Target, a Carnobacteriaceae cysteine desulfurase (possibly one domain of it): MAFETTASLVGSTEKYRLTPNVKKFTLRDNGFEETSSGNYQFIRPLDGSPENKQGIKLKIIVNKDLKTFKMSTTTSNGLRAVNIYTNENFKMSVDKFKFIMDGFIERGVMEKAE

Starting antibody Fv, heavy (HC) and light (LC) variable domains: VH: QVQLQQSGTELMRPGASVKISCKAFGYTSNSGSFNWMKQRPGQGLDWIGYIIEFLGSATNNRKFKGKATLTVDRSSSTAYMELSSLTSEDSAVYYCARSAGSDTAFAYWGQGTLVTVSA VL: DIVLTQSPTYLAVSLGQRATISCRASESLSDGDIELLHWYQQKPGQPPKLLIYRASNLQSGIPARFSGSGSRTDFTLTINPVETDDVATYYCQQYYNWPITFGSGTKLEIK

The predicted pose of the binder on its target:
Amino acid sequence: MAFETTASLVGSTEKYRLTPNVKKFTLRDNGFEETSSGNYQFIRPLDGSPENKQGIKLKIIVNKDLKTFKMSTTTSNGLRAVNIYTNENFKMSVDKFKFIMDGFIERGVMEKAE
Amino acid sequence: QVQLQQSGTELMRPGASVKISCKAFGYTSNSGSFNWMKQRPGQGLDWIGYIIEFLGSATNNRKFKGKATLTVDRSSSTAYMELSSLTSEDSAVYYCARSAGSDTAFAYWGQGTLVTVSA
Amino acid sequence: DIVLTQSPTYLAVSLGQRATISCRASESLSDGDIELLHWYQQKPGQPPKLLIYRASNLQSGIPARFSGSGSRTDFTLTINPVETDDVATYYCQQYYNWPITFGSGTKLEIK
């Protein structure tokens, strides 16, 4: 998966872009952590269940250029991609993803793309 | 306009734990994060950490890792800080603060909570 | 950690004169054209009060006799003219990198 100016999760029609001129401090304020390569990483479980049978995580990586990013949903260890739109059992994960992205839009981190 | 109301003075013994609260009043579209600061008498300010309200995730200054635990209740717009294993070094006024926008300048401050730890 | 060095530690100024408070950062606080340095006033028994954000922007409700300037590592808070209500301790605070840090403070007095 490559860094792009717009991104969507596999199985989704909703595309997002970073807010133009987003700053490092904006990302850090919103739960992103700087990686050793200078990128910014946001990782969040997408279900609230303590059992977490499927262990779905949202991973968003913003390139150090602050213009391109990528995002995916994975297993709990981060090694395998999961398509959360293939199965109605993932509805809570989809709902939480949308809640998170709506928060980022409200706080000026991201925008919806066309 | 946001107002922050903190819980009252705490008189504590060494080794105990204390949980102080910060409740936000007023409505703003940018209800970003609660920040916590420590100030010992006659001294400057130390940033303890912050918690992002809509995510419930916290980041602590490594200086306070293991000392301070930050939580938030989104339904009541109340942030909490728990200080564990109290010592006399923890005696201070503790402030919560929020920004007015995305720029992290702290425009809104609670009134402070005095914690005193004595044998 | 970014160290903010304020000078002077204590400042005595005659009523109606200019007060100048310096804050020097151990590394640049610039993110593009934005300076991530803020100024606060604190009176005894009160929480800090935001005066200036992003080096030079006056916070709503703060008198125009407060101003800020500077870039990168060197920043200045200016109070002109100084009034009796300005007796307080002043702090700079950086947001460039975690942990967030504050200067050690400058106590302003009327002489």

The site combines a helical stretch containing K24, F25, R28, D29 and N30, the loop residues K23 and G31, strand residues F42 and R44, and a helical face bearing F99, I100, G103, F104, E106 and R107. Numbering is sequential along each chain, and residues without HC or LC belong to the target. Every structure and binding outcome here is predicted, not measured. Each variant is built on the incumbent, the best design so far, and compared with it.

The first variant changes F to T at HC position 54, S to D at HC position 57 and L to Y at LC position 36. HC F54, in CDR-H2, rests against F99, I100, G103, F104 and R107; HC S57 hydrogen-bonds to R44; LC L36 contacts F25. The result is a large predicted loss, with no reliable pose. Threonine probably covers too little of the helix, but the substitutions cannot be separated.

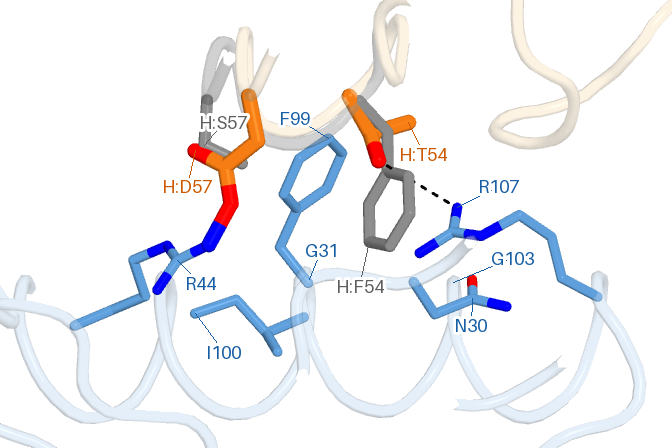
HC F54T and S57D near R44, F99, I100 and R107, with old side chains gray, new ones orange and target residues blue. These views use one predicted model apiece and draw its polar contacts as dashes; only those that persist from model to model count as bonds in the text.

F to T at HC position 54 is next combined with T to V at HC position 104 and Y to L at LC position 95. HC T104 grazes D29, while LC Y95, in CDR-L3, lies against F25 and D29 and hydrogen-bonds to the latter. This variant is predicted to bind far more weakly and finds no convincing placement. Losing either ring, or the bond to D29, could be responsible.

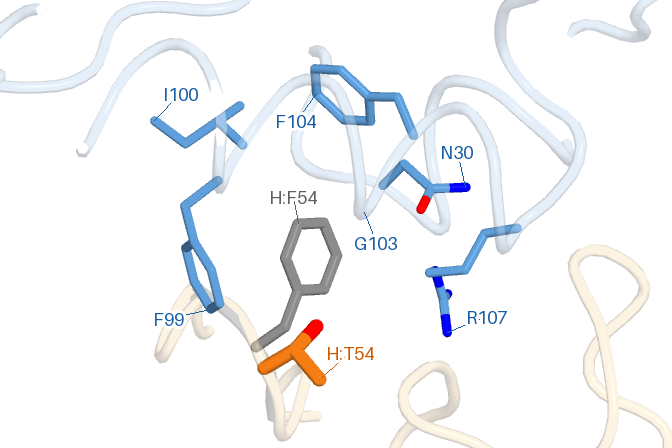
HC F54T, overlaid on the incumbent's pose, near F99, I100, F104 and R107.

F to M at HC position 54 alone replaces the ring on the F99 to R107 helix. The substitution is predicted to be very damaging, and the complex becomes uncertain. Methionine is hydrophobic, but its flexible chain presumably cannot stand in for a flat, rigid ring.

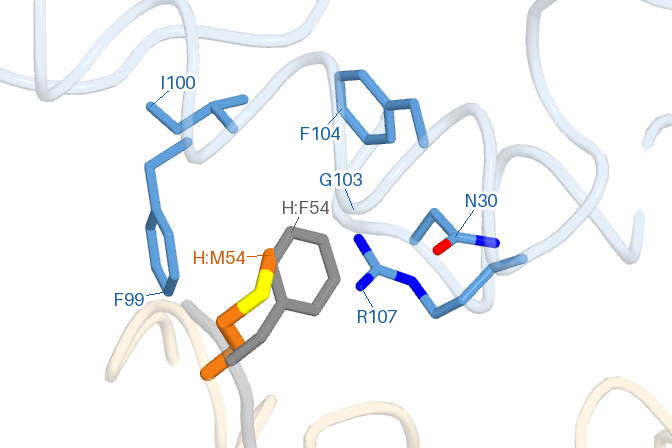
HC F54M beside F99, I100, G103, F104 and R107.

Another variant changes S to L at HC positions 31 and 102, and Y to F at LC position 95. HC S31 brushes R107, HC S102 lightly meets F25, D29 and R107, and LC Y95 bonds to D29. Predicted binding is much worse, with no dependable pose. The leucines may crowd the interface, and phenylalanine lacks the hydroxyl for D29; neither explanation is isolated.

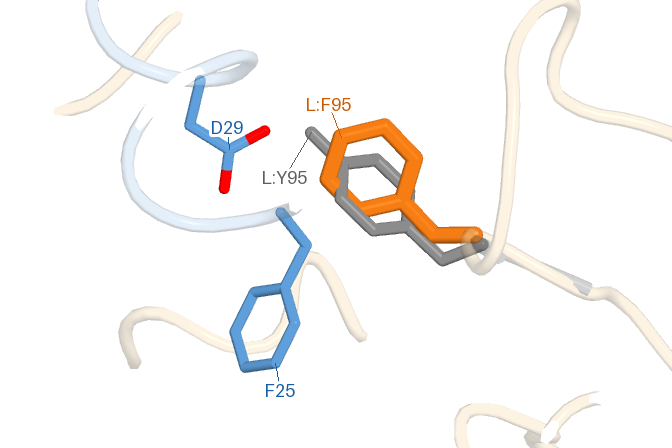
LC Y95F, overlaid on the incumbent's pose, with F25 and D29.

F to I at HC position 54 puts a branched side chain where the ring meets I100 and G103. A large predicted loss follows, without a settled pose. Glycine leaves a shallow hollow on a helix, which isoleucine likely fills less well than a ring.

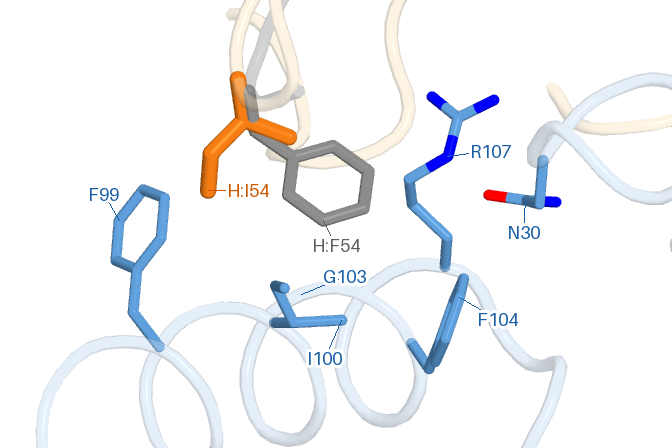
HC F54I, overlaid on the incumbent's pose, near F99, I100, G103 and F104.

F to E at HC position 54 offers an acid in place of the ring that touches R107 and its nonpolar neighbours. The variant is predicted to bind far worse and cannot be placed reliably. Any attraction to R107 apparently fails to repay the lost packing and the cost of burying a charge.

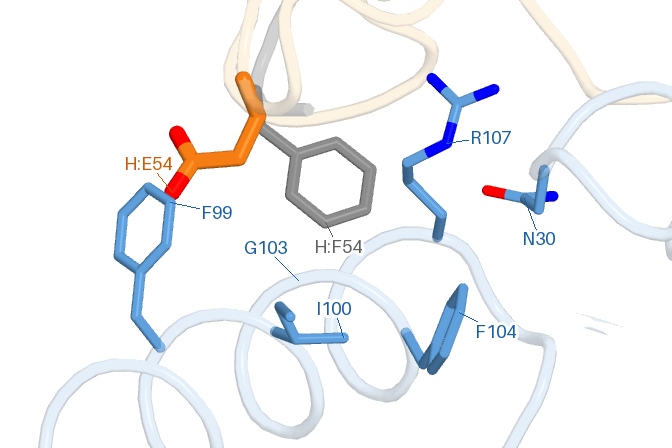
HC F54E, overlaid on the incumbent's pose, near F99, I100, F104 and R107.

L to I at LC position 36 reshapes a CDR-L1 side chain that rests on F25. It is predicted to be tolerated, with no clear advantage, so the incumbent stays. Isoleucine still meets F25, and HC I52 picks up contact with D29. Either aliphatic shape seems to serve here.

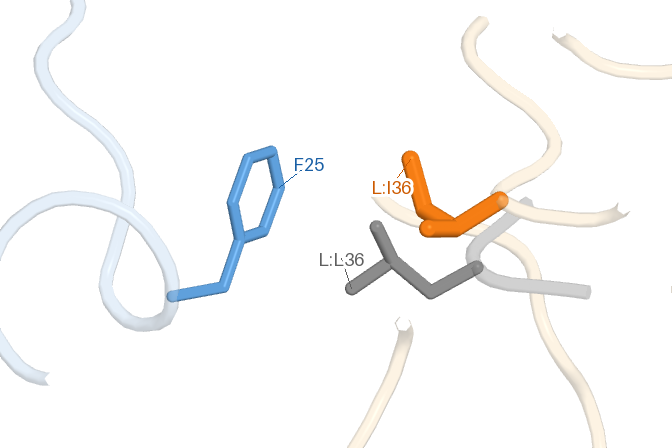
LC L36I next to F25.

N to Y at LC position 97 enlarges a residue that only skims R28. Predicted binding is essentially unchanged, and the substitution is not kept. The tyrosine also just skims R28. Elsewhere LC D31 forms a salt bridge with K23 and LC Y96 reaches F25, to no evident benefit.

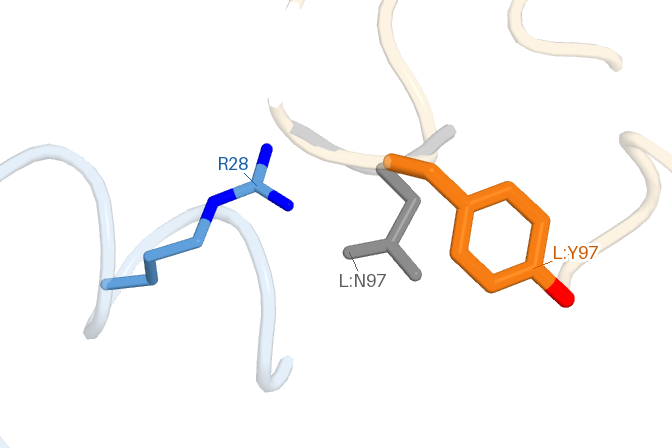
LC N97Y near R28, with the incumbent overlaid on the variant's pose.

A CDR-H2 variant changes Y to D at HC position 50, F to Y at HC position 54 and S to Y at HC position 57. The old residues bond to the R28 backbone, cover the helix around G103 and bond to R44, respectively. The combination is predicted to be severely damaging and yields no trustworthy pose. It disturbs several contacts at once, so it does not show whether tyrosine alone would suit HC position 54.

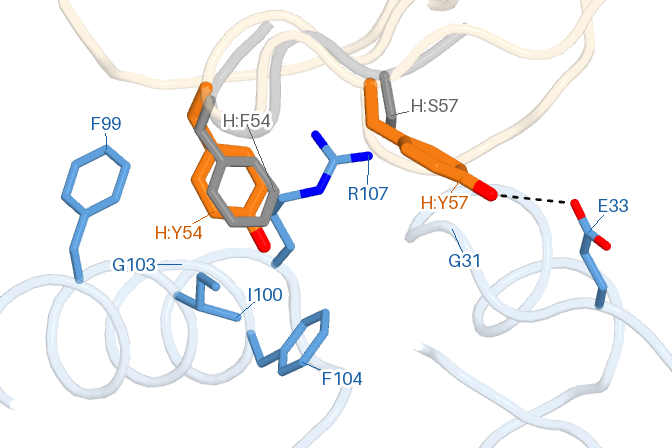
HC F54Y and S57Y near G31, E33, F99, I100 and R107.

D to E at LC position 31 lengthens a CDR-L1 acid that hardly reaches K23, K24 and F25. This is a predicted gain, and the variant becomes the incumbent. LC E31 lies against those residues and hydrogen-bonds to the backbone of K24 and F25. The extra methylene probably brings the carboxylate within reach of backbone amides near the start of the helix.

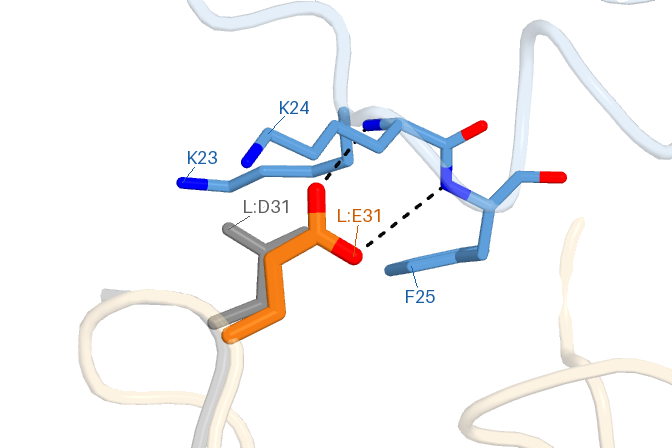
LC D31E with K23, K24 and F25.

Y to H at LC position 95 alters a residue that, in the new incumbent, touches and hydrogen-bonds to D29. The variant is predicted to bind more tightly and is carried forward. LC H95 keeps both interactions and adds a backbone hydrogen bond to R28, while HC S29 gains a bond to E106. The smaller ring may let the loop settle closer while still donating to D29, which the earlier leucine and phenylalanine could not do.

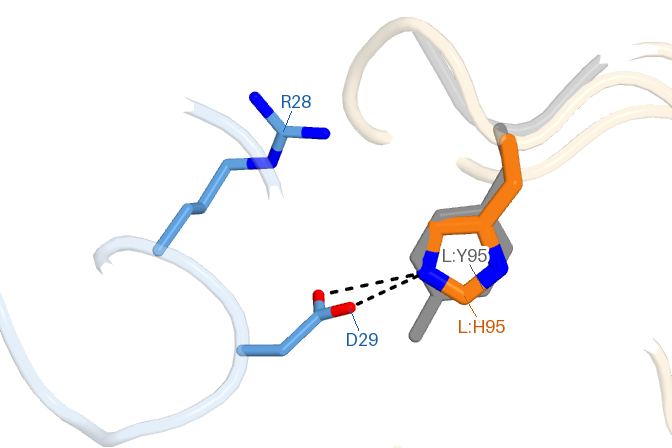
LC Y95H beside R28 and D29.

Next come I to L at HC position 52, Y to L at LC position 96 and W to Y at LC position 98. HC I52 contacts N30, LC Y96 bonds to R28 through its backbone, and LC W98 leans on R28. Together they are predicted to be advantageous, and all three enter the incumbent. Each position keeps its contact, and LC Y98 adds a hydrogen bond to D29, although LC H95 no longer packs against that residue. The new bond is a plausible cause, but no substitution is tested separately.

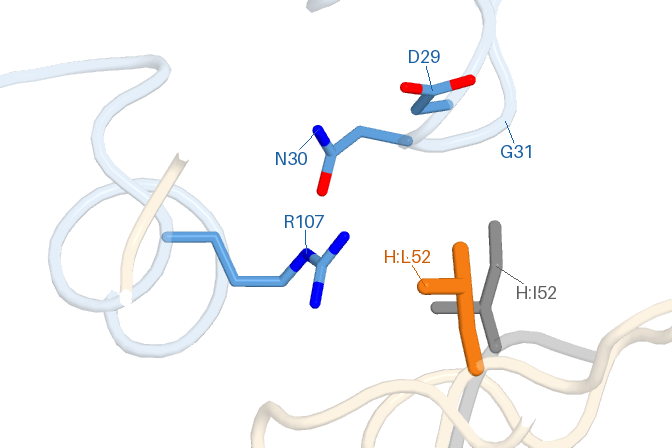
HC I52L near D29, N30, G31 and R107.

The following variant changes S to A at HC position 31, S to E at HC position 99 and I to L at LC position 100. HC S31 now sits against E106 and R107, bonding to E106 and, through backbone, to R107; the other two have no consistent target contact. The predicted loss is large. HC A31 retains the packing but neither bond, LC E31 loses its bond to F25, and HC E99 and LC L100 remain off the target.

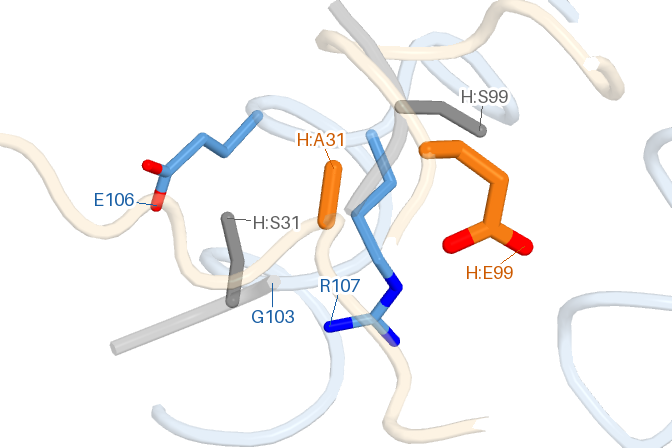
HC S31A and S99E, with G103, E106 and R107.

S to E at HC position 99 is then made alone, at a CDR-H3 residue with no lasting hold on the target. It is predicted to bind far more weakly, with no credible pose, so it could account for the preceding loss. Target contacts do not explain this; a larger, charged residue may distort the base of the loop.

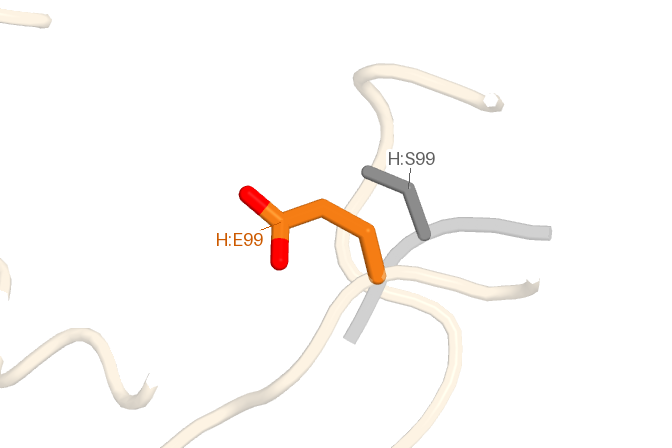
HC S99E, with no target residue close enough to be drawn.

S to A at HC position 31 alone removes the hydroxyl that bonds to E106. Predicted binding holds about level, and the incumbent stands. Alanine keeps the packing on E106 and R107 and the backbone bond to R107, suggesting that the hydroxyl contributes little.

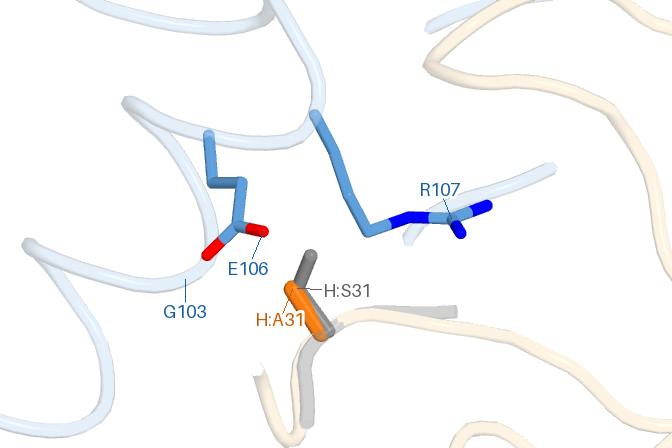
HC S31A beside G103, E106 and R107.

N to K at HC position 30 is combined with S to A at HC position 31 and I to L at LC position 100. HC N30 contacts F99, HC S31 engages E106 and R107, and LC I100 has no stable target contact. The set is predicted to be tolerated without improving on the incumbent, and is dropped. HC K30 leaves F99 and only grazes E106, while HC A31 packs against G103, E106 and R107 and keeps its backbone bond. This further implicates HC E99 in the earlier loss.

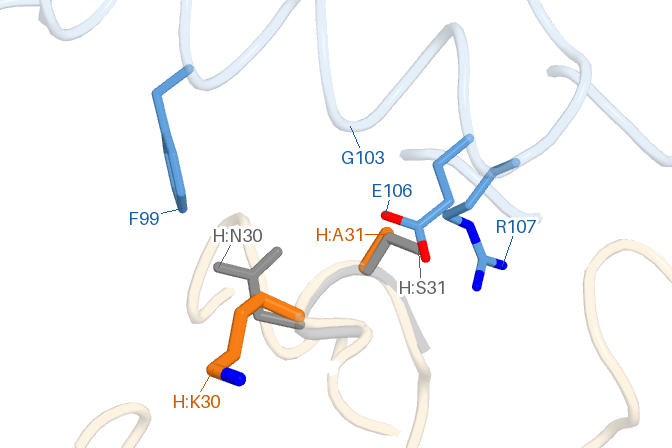
HC S31A and N30K near F99, G103, E106 and R107.

The best design overall carries HC I52L and LC D31E, Y95H, Y96L and W98Y. It has a confidently modelled interface and is predicted to bind far better than the start.

Final sequence: VH: QVQLQQSGTELMRPGASVKISCKAFGYTSNSGSFNWMKQRPGQGLDWIGYILEFLGSATNNRKFKGKATLTVDRSSSTAYMELSSLTSEDSAVYYCARSAGSDTAFAYWGQGTLVTVSA VL: DIVLTQSPTYLAVSLGQRATISCRASESLSEGDIELLHWYQQKPGQPPKLLIYRASNLQSGIPARFSGSGSRTDFTLTINPVETDDVATYYCQQHLNYPITFGSGTKLEIK

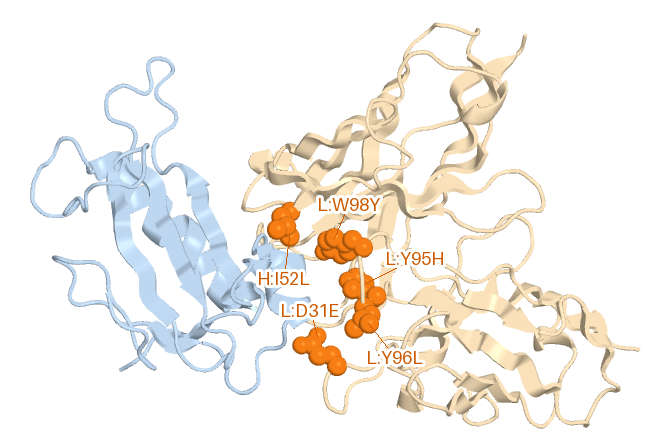
The final complex, with the target pale blue, the binder pale orange and side chains that differ from the start as orange spheres.

For this target, the predictions favor phenylalanine at HC position 54 against the helix around G103, with HC L55 on F42, R44 and I100 and HC Y50 bonding to the R28 and D29 backbone. They favor glutamate at LC position 31 to reach the K24 and F25 backbone, and aliphatic residues at LC positions 34 and 36 over F25. D29 appears to want hydrogen-bond donors, supplied by LC H95 and Y98, the latter also covering R28. A small residue, serine or alanine, suffices at HC position 31. The models argue against nonaromatic replacements at HC position 54 and against glutamate at HC position 99, even though that position makes no steady contact with the target.